Mutating a minibinder against a Lachnospiraceae thiamine diphosphokinase

The binder covers a broad surface of this Lachnospiraceae thiamine diphosphokinase. On one side, a loop rich in aliphatic residues lies beside a glutamine-bearing helix. On the other, an exposed strand edge runs alongside a patch of phenylalanines and methionine. The 63-residue starting design lays its first helix against the loop, pairs a strand with the edge and sets its third helix on the patch. All structures and outcomes here are computed predictions, and none has been tested experimentally.

Target sequence: MQSNATQPKCIIISAGTFVPLEIPINEGDYVIACDAGFKYAQQLGILPDLIVGDFDSASEAEPDVIRGINEIKEHDPDRVVQLEVRKDDTDTIKAVKIALSKGYRKFYLYGTLGGKRFDHTIANIQTLLYIKHNGGRGYIFDADRMIMIAENESIKFHKGNTGYISVFSLSERALGVTLRGLMYNLENGELKNDFPLGVSNEFIIDEEAEISVKDGTLLIITEFQ

Starting binder: MSRYSDSRAARRANELYQKSPEAIKLFESFISDDDGDGNTVYIDLAAYKELRKFRREAKAKAK

Backbone model:
């Protein structure tokens, strides 16, 4: 039985909105940059363990980024995975698959929201569910936002938080849903994936919060302050 | 480091941050999933906000 601090984690830096990496990179951790996300790793002074992408758009827009990738490929070619332009996997899904094959089960995703493509945001939320269904746990971070999945489990937030917390069902029905210690509470209730009953809930600063579900899949979005 | 020369301060800040016992302890507090039942995840968003503050301080020290 291992604590979170001793389990190696996988950090994925994608090409969406730049968000500073605020968690530490420990020995044994695995850092993947996806496509133009390599530029953000460079800005942070981080050398990725793996760089994944097709690189066509980066080659047109960012010659310094491509030069950096080519230099890495020359000295350490195993660090670069070039994908075909027409492929089934997004860069992020491919990165997750590789990390899962290497035994990583804890995923921290940066640069997966924002940018020009809202459809990528939805795909990255699906990627959290993909991770969950393959024995892992993933988190998306964006400024003062954290997004996660809860499936047949309980999530507790220590006191001291302020801001919004929204709870959505991703399953057709989520049963035995408890929201406790929040502005709007629910005890052993139901959420459906076609009605946003749990949107824009709020933390209460001096209370521990609990979000649990007995049968179903919840998407939890915090807009903490 | 020549490829990342314009990010020297960022590399030094990251190195100082990664070796900090305080940052490690804050991360351990941020997400904990083991109280023995296997079905509960504990999250301390305040610890995450302190990690952000600590990283900014490490960046300032790296200058």
């Amino acid at each position: 039985m291992q604590s979170n601090a001793t389990q190696p984690k996988c950090i994925i830096i994608s090409a969406g909105t730049f968000v500073p990496l605020e968690i530490p990179i420990n020995e044994g951790d695995y850092v993947i940059a996806c496509d133009a996300g390599f530029k953000y790793a460079q800005q942070l002074g981080i050398l990725p363990d793996l760089i994944v992408g097709d690189f066509d758009s980066a080659s047109e827009a960012e010659p310094d980024v491509i030069r950096g990738i080519n230099e890495i490929k020359e000295h350490d070619p195993d660090r670069v995975v070039q994908l075909e332009v027409r492929k089934d996997d997004t860069d992020t899904i491919k990165a997750v698959k590789i990390a899962l094959s290497k035994g990583y089960r804890k995923f921290y995703l940066y640069g997966t929201l924002g940018g020009k493509r809202f459809d990528h945001t939805i795909a990255n939320i699906q990627t959290l569910l993909y991770i969950k269904h393959n024995g892992g746990r993933g988190y998306i971070f964006d400024a003062d936002r954290m997004i996660m999945i809860a499936e047949n489990e309980s999530i507790k937030f220590h006191k001291g938080n302020t801001g919004y917390i929204s709870v959505f069902s991703l399953s057709e029905r989520a049963l035995g849903v408890t929201l406790r210690g929040l502005m709007y509470n629910l005890e052993n209730g139901e959420l459906k994936n076609d009605f946003p009953l749990g949107v824009s809930n709020e933390f209460i600063i001096d209370e521990e919060a609990e979000i649990s579900v007995k049968d179903g899949t919840l998407l939890i979005i915090t807009e903490f302050q | 480091m020549s490829r990342y020369s314009d990010s020297r301060a960022a590399r030094r800040a990251n190195e100082l941050y990664q070796k900090s016992p305080e940052a490690i302890k804050l991360f351990e507090s941020f997400i904990s999933d083991d109280d023995g039942d296997g079905n509960t995840v504990y999250i301390d968003l305040a610890a995450y906000k302190e990690l952000r503050k600590f990283r900014r301080e490490a960046k300032a020290k790296a200058k």

Each variant is made from the best design so far, called the parent, and all mutations are in the binder.

Arg3Lys/Tyr4Trp/Glu28Asp changes two N-terminal loop residues with no lasting target contact, plus a second-helix glutamate that rests on target Ala5. Predicted binding is about the same, and the parent stays. Trp4 reaches target Gln42, Ile46 and Leu47, while Lys3 and Asp28 hold on to nothing. The gain and loss may cancel, or both may matter little.

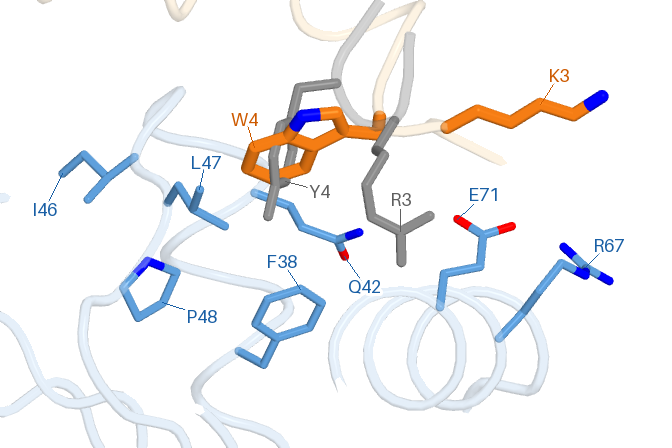
Tyr4Trp and Arg3Lys with target residues including Gln42, Ile46 and Leu47; old side chains are gray, new ones orange and target residues blue. The close-ups each come from a single predicted structure, whose polar contacts are dashed; a bond that most other predictions lack is treated as absent in the text.

Leu45Phe sits in the third helix, where leucine contacts target Met146, Phe157, Asn161, Phe203, Thr222 and Phe224. The mutation is predicted to improve binding and is kept. Phenylalanine meets the same residues and adds a hydrogen bond from its backbone to Asn161. The larger ring probably fills this aromatic pocket more completely.

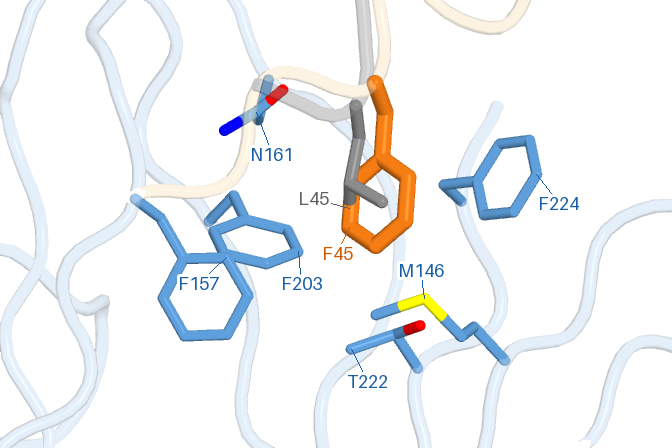
Leu45Phe among target Met146, Phe157, Asn161, Phe203, Thr222 and Phe224.

In the N-terminal loop, Asp6Leu/Ser7Asn replaces an aspartate that grazes target Gln43 and a serine with no stable partner in this parent. Predicted binding improves, so both mutations carry forward. Leu6 lies against target Gln42, Ile46 and Leu47, while Asn7 touches Gln43 and makes a main-chain hydrogen bond with Gln42. The loop seems better seated at the end of the target helix, though either mutation could be responsible.

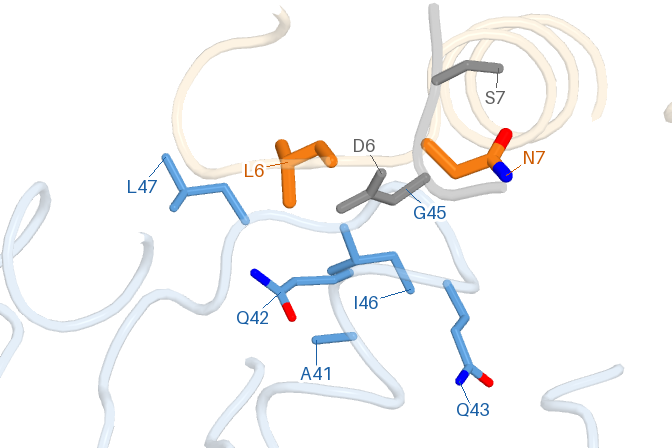
Asp6Leu/Ser7Asn near target Gln42, Gln43, Ile46 and Leu47, with the old binder superimposed on the new pose.

Ile31Glu/Asp35Val alters a first-strand isoleucine lying on target Tyr139 and a loop aspartate hydrogen-bonded to target Gln7. The pair is predicted to impair binding and is dropped. Glu31 forms a salt bridge with target Lys106 and hydrogen bonds to Tyr108 and Tyr139, while Val35 loses touch. The new polar bonds may not repay the cost of stripping water from a carboxylate, or the lost Gln7 bond may matter.

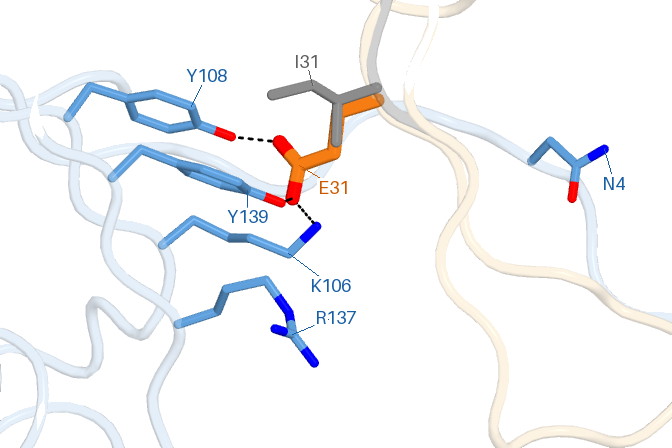
Ile31Glu with target Asn4, Lys106, Tyr108, Arg137 and Tyr139.

Leu6Gly removes the side chain covering target Gln42, Ile46 and Leu47. It leaves predicted binding essentially unchanged, and Leu6 stays. Glycine makes no lasting contact, but binder Arg3 now engages target Ile25 and the backbones of Asp29 and Leu47. Either this compensates, or the earlier gain owes more to Asn7 or the removal of Asp6 than to leucine itself.

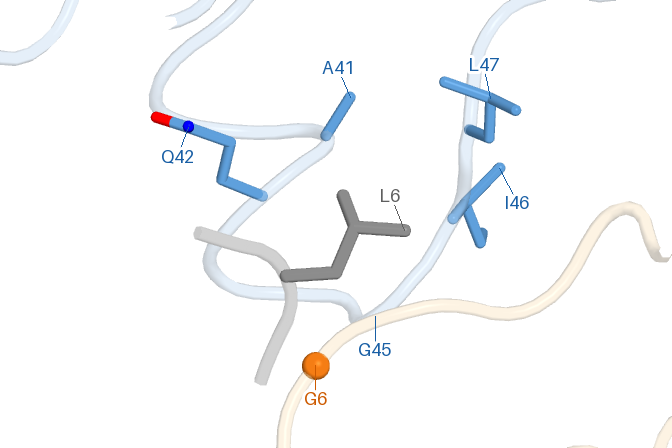
Leu6Gly beside target Ala41, Gln42, Gly45, Ile46 and Leu47.

Phe27Ile/Glu28Arg falls in the second helix. Phe27 nestles among target Lys9, Ile23, Pro24 and Tyr108, while Glu28 now has no regular partner. This variant is predicted to impair binding severely and is discarded. Ile27 keeps only Ile23 and Pro24, Arg28 merely brushes target Thr6, and binder Phe30 leaves target Met146. The shorter reach of isoleucine is a plausible cause, although the charge reversal is not tested separately.

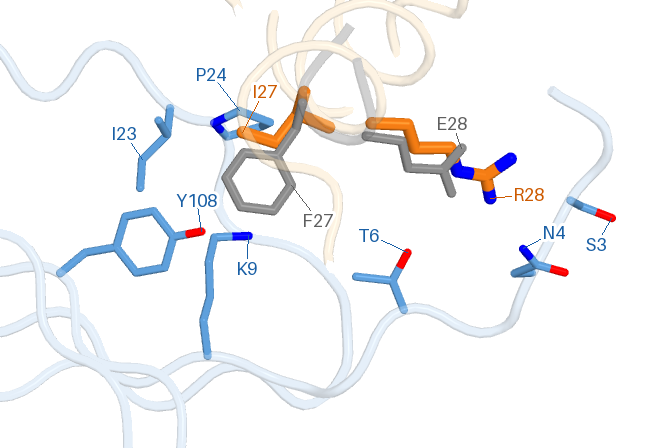
Phe27Ile/Glu28Arg with target residues including Thr6, Lys9, Ile23, Pro24 and Tyr108.

Leu6Trp/Gln18Val/Asp35His changes the loop leucine on target Gln42, Ile46 and Leu47, the aspartate bonded to target Gln7, and a first-helix glutamine that touches target Ile25 and hydrogen-bonds to its backbone. Binding is predicted to suffer, and the parent stands. Trp6 adds target Gly45 and Val18 still touches Ile25, but the bonds to Ile25 and Gln7 disappear, as does the one from binder Arg55 to target Leu21. Those losses may outweigh the extra packing.

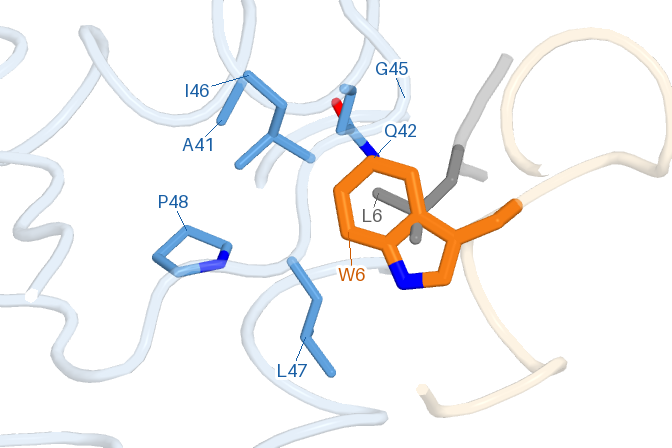
Leu6Trp near target Gln42, Gly45, Ile46 and Leu47.

Ile31Ala trims the strand residue that lies on target Tyr139. On its own it is predicted to impair binding, so isoleucine remains. Ala31 gains a backbone hydrogen bond to target Asn4 but no longer reaches the tyrosine. Together with the glutamate variant, this suggests the site prefers a sizeable nonpolar side chain.

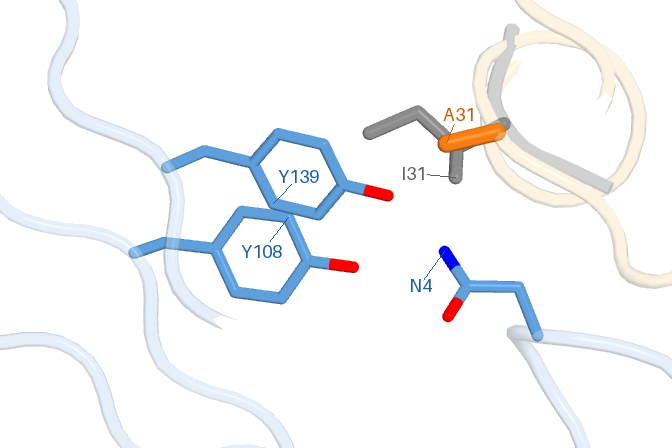
Ile31Ala with target Asn4, Tyr108 and Tyr139.

Ala10Leu/Asp35Asn/Phe45Arg involves a first-helix alanine against target Leu44, the aspartate bonded to target Gln7 and the phenylalanine in the aromatic pocket. The predicted impairment is large, and the variant is set aside. The binder can no longer be placed reliably, so its contacts cannot be read. Burying arginine among phenylalanines should be costly, but crowding by Leu10 or the change at position 35 could contribute.

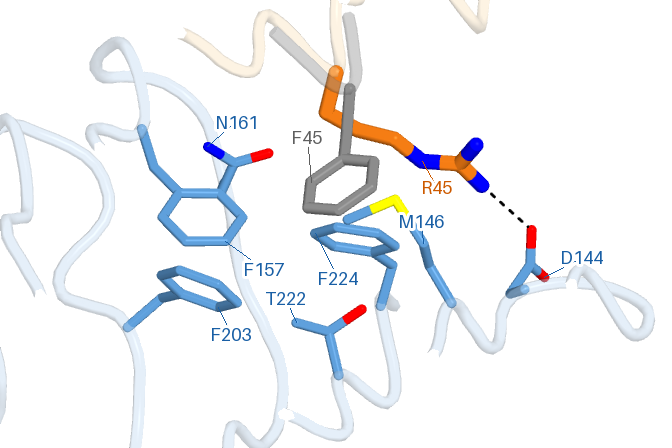
Phe45Arg with target residues including Met146, Phe157, Phe203 and Phe224.

Gln18Trp/Ile24His/Val41Pro spans the interface. Gln18 bonds to target Ile25, and Ile24 in the second helix skims target Asn26. Val41 in the second strand touches target Arg137 and Ile155 and pairs with the backbones of Ser154 and Lys156. Together the mutations are predicted to improve binding, making this the parent. Trp18 covers target Pro24 and Ile25, His24 hydrogen-bonds to Asn26, and binder Asp34 gains a salt bridge to Lys156. Pro41, lacking an amide hydrogen, gives up the Ser154 bond but keeps the one to Lys156 and adds target Met148. Broader packing may explain the gain, which cannot be assigned to one mutation.

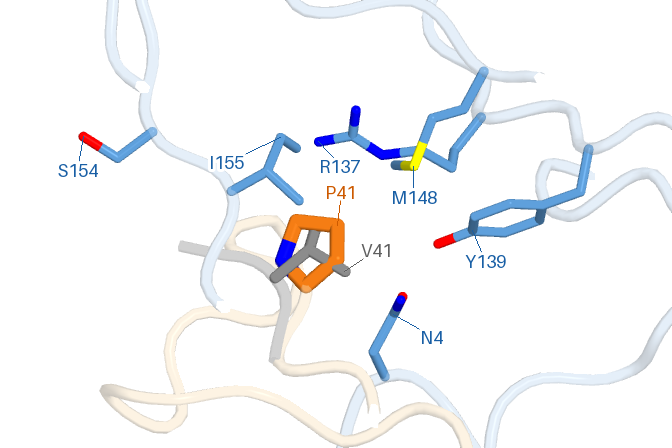
Val41Pro near target Arg137, Tyr139, Met148, Ser154 and Ile155.

Tyr4Thr/Tyr42Ala replaces two tyrosines. Tyr4 by now rests on target Phe38 and Gln42, while Tyr42 in the second strand lies along target Lys156, Phe157 and His158 and hydrogen-bonds to Glu208. Predicted binding weakens, and both tyrosines stay. Thr4 disengages, binder Leu6 loses much of its packing, and Ala42 retains only His158. Either ring could be helping to hold its segment down.

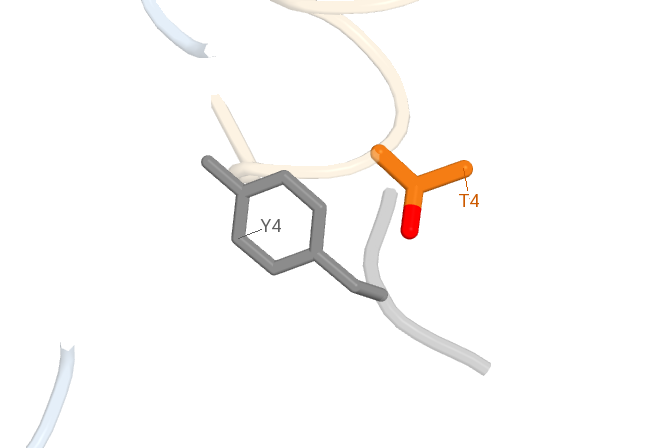
Tyr4Thr, with the old binder overlaid on the new pose and no target residue near enough to draw.

In Tyr17Phe/Arg55Lys, the first-helix tyrosine touches target Pro24 and hydrogen-bonds to the Glu22 backbone, while the third-helix arginine now only grazes target Leu21 and Leu44. The combination is predicted to improve binding and is adopted. Phe17 lies across target Glu22, Ile23 and Pro24, and Lys55 bonds to the Leu21 backbone. The pair apparently fits this loop more closely, even without the hydroxyl.

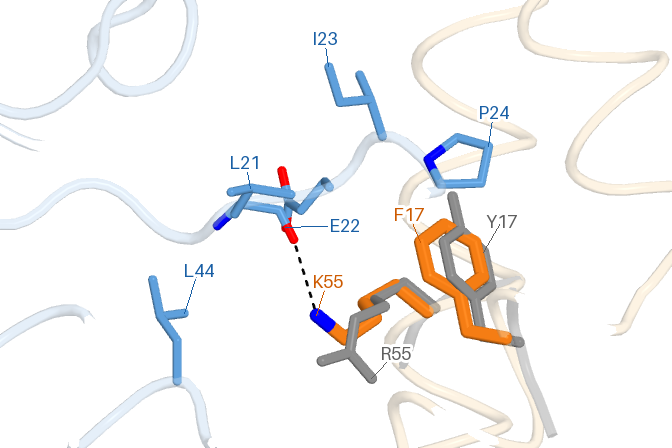
Tyr17Phe/Arg55Lys with target Leu21, Glu22, Ile23, Pro24 and Leu44.

Trp18Phe swaps the ring that sits over target Pro24, Ile25 and Ile46. The prediction is impaired binding, so tryptophan is retained. Phe18 keeps those partners and adds target Leu21 and a main-chain bond to Ile25, so the local contacts do not explain the result. The cost may lie farther off, where binder Tyr4 lets go of target Gln42, Glu71 and Ile72.

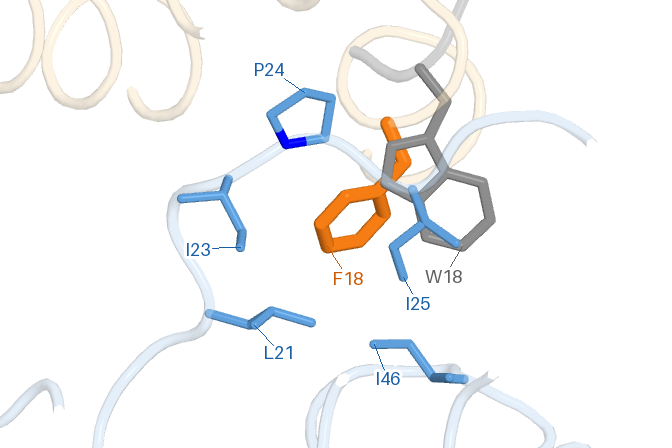
Trp18Phe among target Leu21, Ile23, Pro24, Ile25 and Ile46.

Ser5Asp changes a loop serine in glancing contact with target Gln42, Asp64 and Arg67. No real change in binding is predicted, and serine stays. Asp5 only brushes Gln42, as might be expected of a peripheral position.

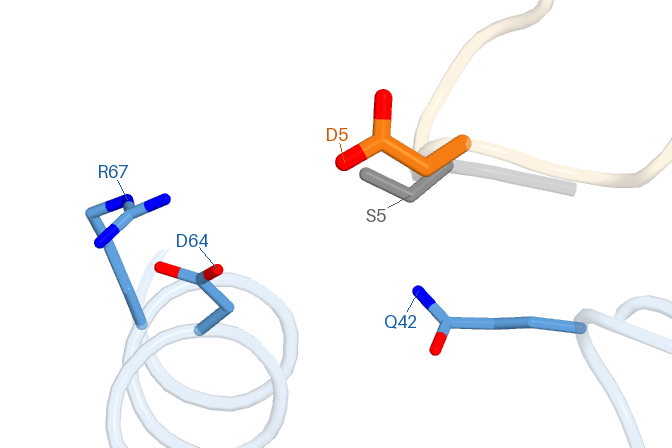
Ser5Asp with target Gln42, Asp64 and Arg67.

Ser5Thr/Tyr42Ser/Tyr48Gln alters that same serine, the strand tyrosine spanning target Lys156 to His158 and Glu208, and a third-helix tyrosine against target Glu22, Phe141 and Phe224. It is predicted to impair binding greatly and is not kept. Thr5 remains marginal. Ser42 touches Lys156 and bonds to His158 but loses Phe157 and Glu208, and Gln48 keeps only Phe224. Lost aromatic surface is the likely cause, though each tyrosine's share is unknown.

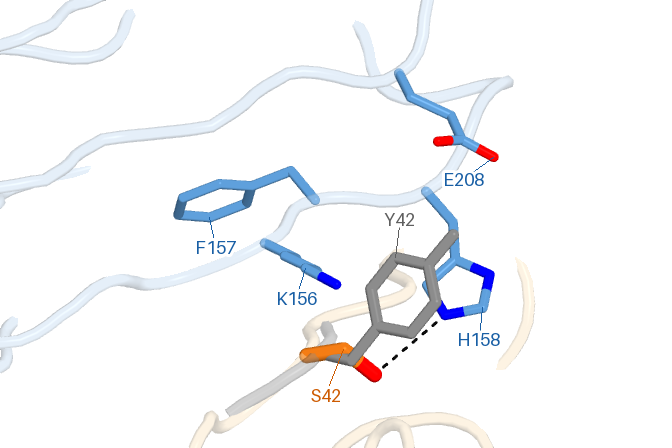
Tyr42Ser beside target Lys156, Phe157, His158 and Glu208.

Phe17His/Lys49Thr replaces the ring on target Glu22, Ile23 and Pro24 and a third-helix lysine bonded to the backbone of target Gln225. Predicted binding holds level, and the parent is unchanged. His17 touches Pro24 and bonds to the Glu22 backbone, as tyrosine did, while Thr49 makes no lasting contact. Position 17 seems to accept different rings, and the Lys49 contact looks dispensable, unless the two effects offset each other.

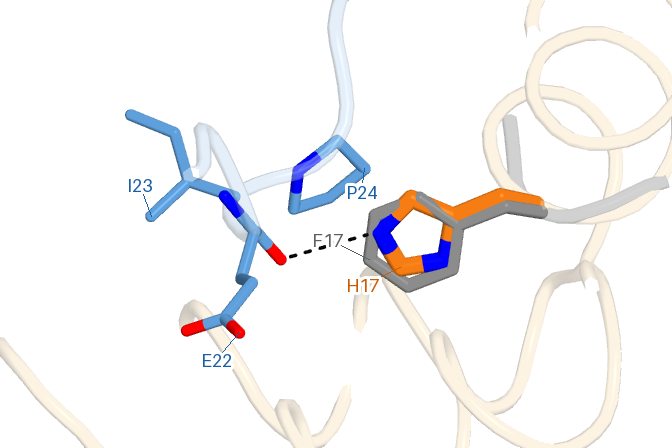
Phe17His with target Glu22, Ile23 and Pro24.

The best design carries Asp6Leu/Ser7Asn/Tyr17Phe/Gln18Trp/Ile24His/Val41Pro/Leu45Phe/Arg55Lys. It is predicted to bind far better than the starting design, and its interface is modelled with confidence.

Final binder: MSRYSLNRAARRANELFWKSPEAHKLFESFISDDDGDGNTPYIDFAAYKELRKFKREAKAKAK

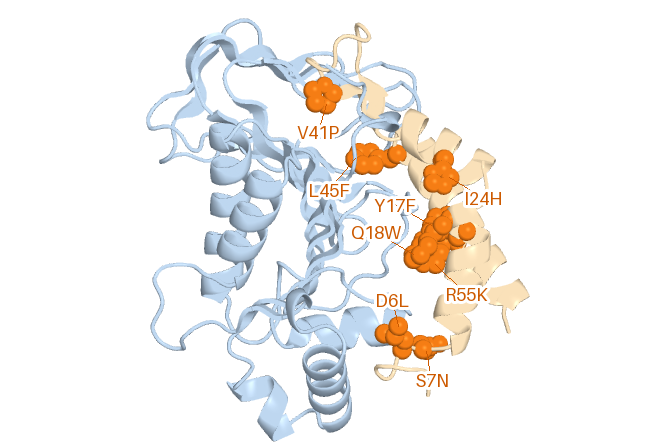
The final complex, with the target in pale blue, the binder in pale orange and side chains that differ from the start as orange spheres.

Against this target, the predictions favor aromatic side chains on either side of a paired strand. The clearest preferences, each from a single mutation, are phenylalanine at binder position 45 in the pocket of target Phe157, Phe203 and Phe224, tryptophan at 18 over target Pro24 and Ile25, and a substantial nonpolar residue such as isoleucine at 31 on target Tyr139. Combined mutations suggest also keeping binder Phe27, Tyr42 and Tyr48, a ring at 17, and an N-terminal loop seated on target Gln42 with Tyr4 and Asn7. Binder residues 41 and 43 supply the backbone pairing with target Lys156 and His158, while positions 5, 6 and 49 appear more forgiving.

The predictions disfavor variants that shrink the main aromatic anchors or put charge at 31 or 45. Every variant replacing Asp35 also fares worse, though always alongside other mutations. New hydrogen bonds alone are a poor guide here, since several variants gain them and are still predicted to bind less well.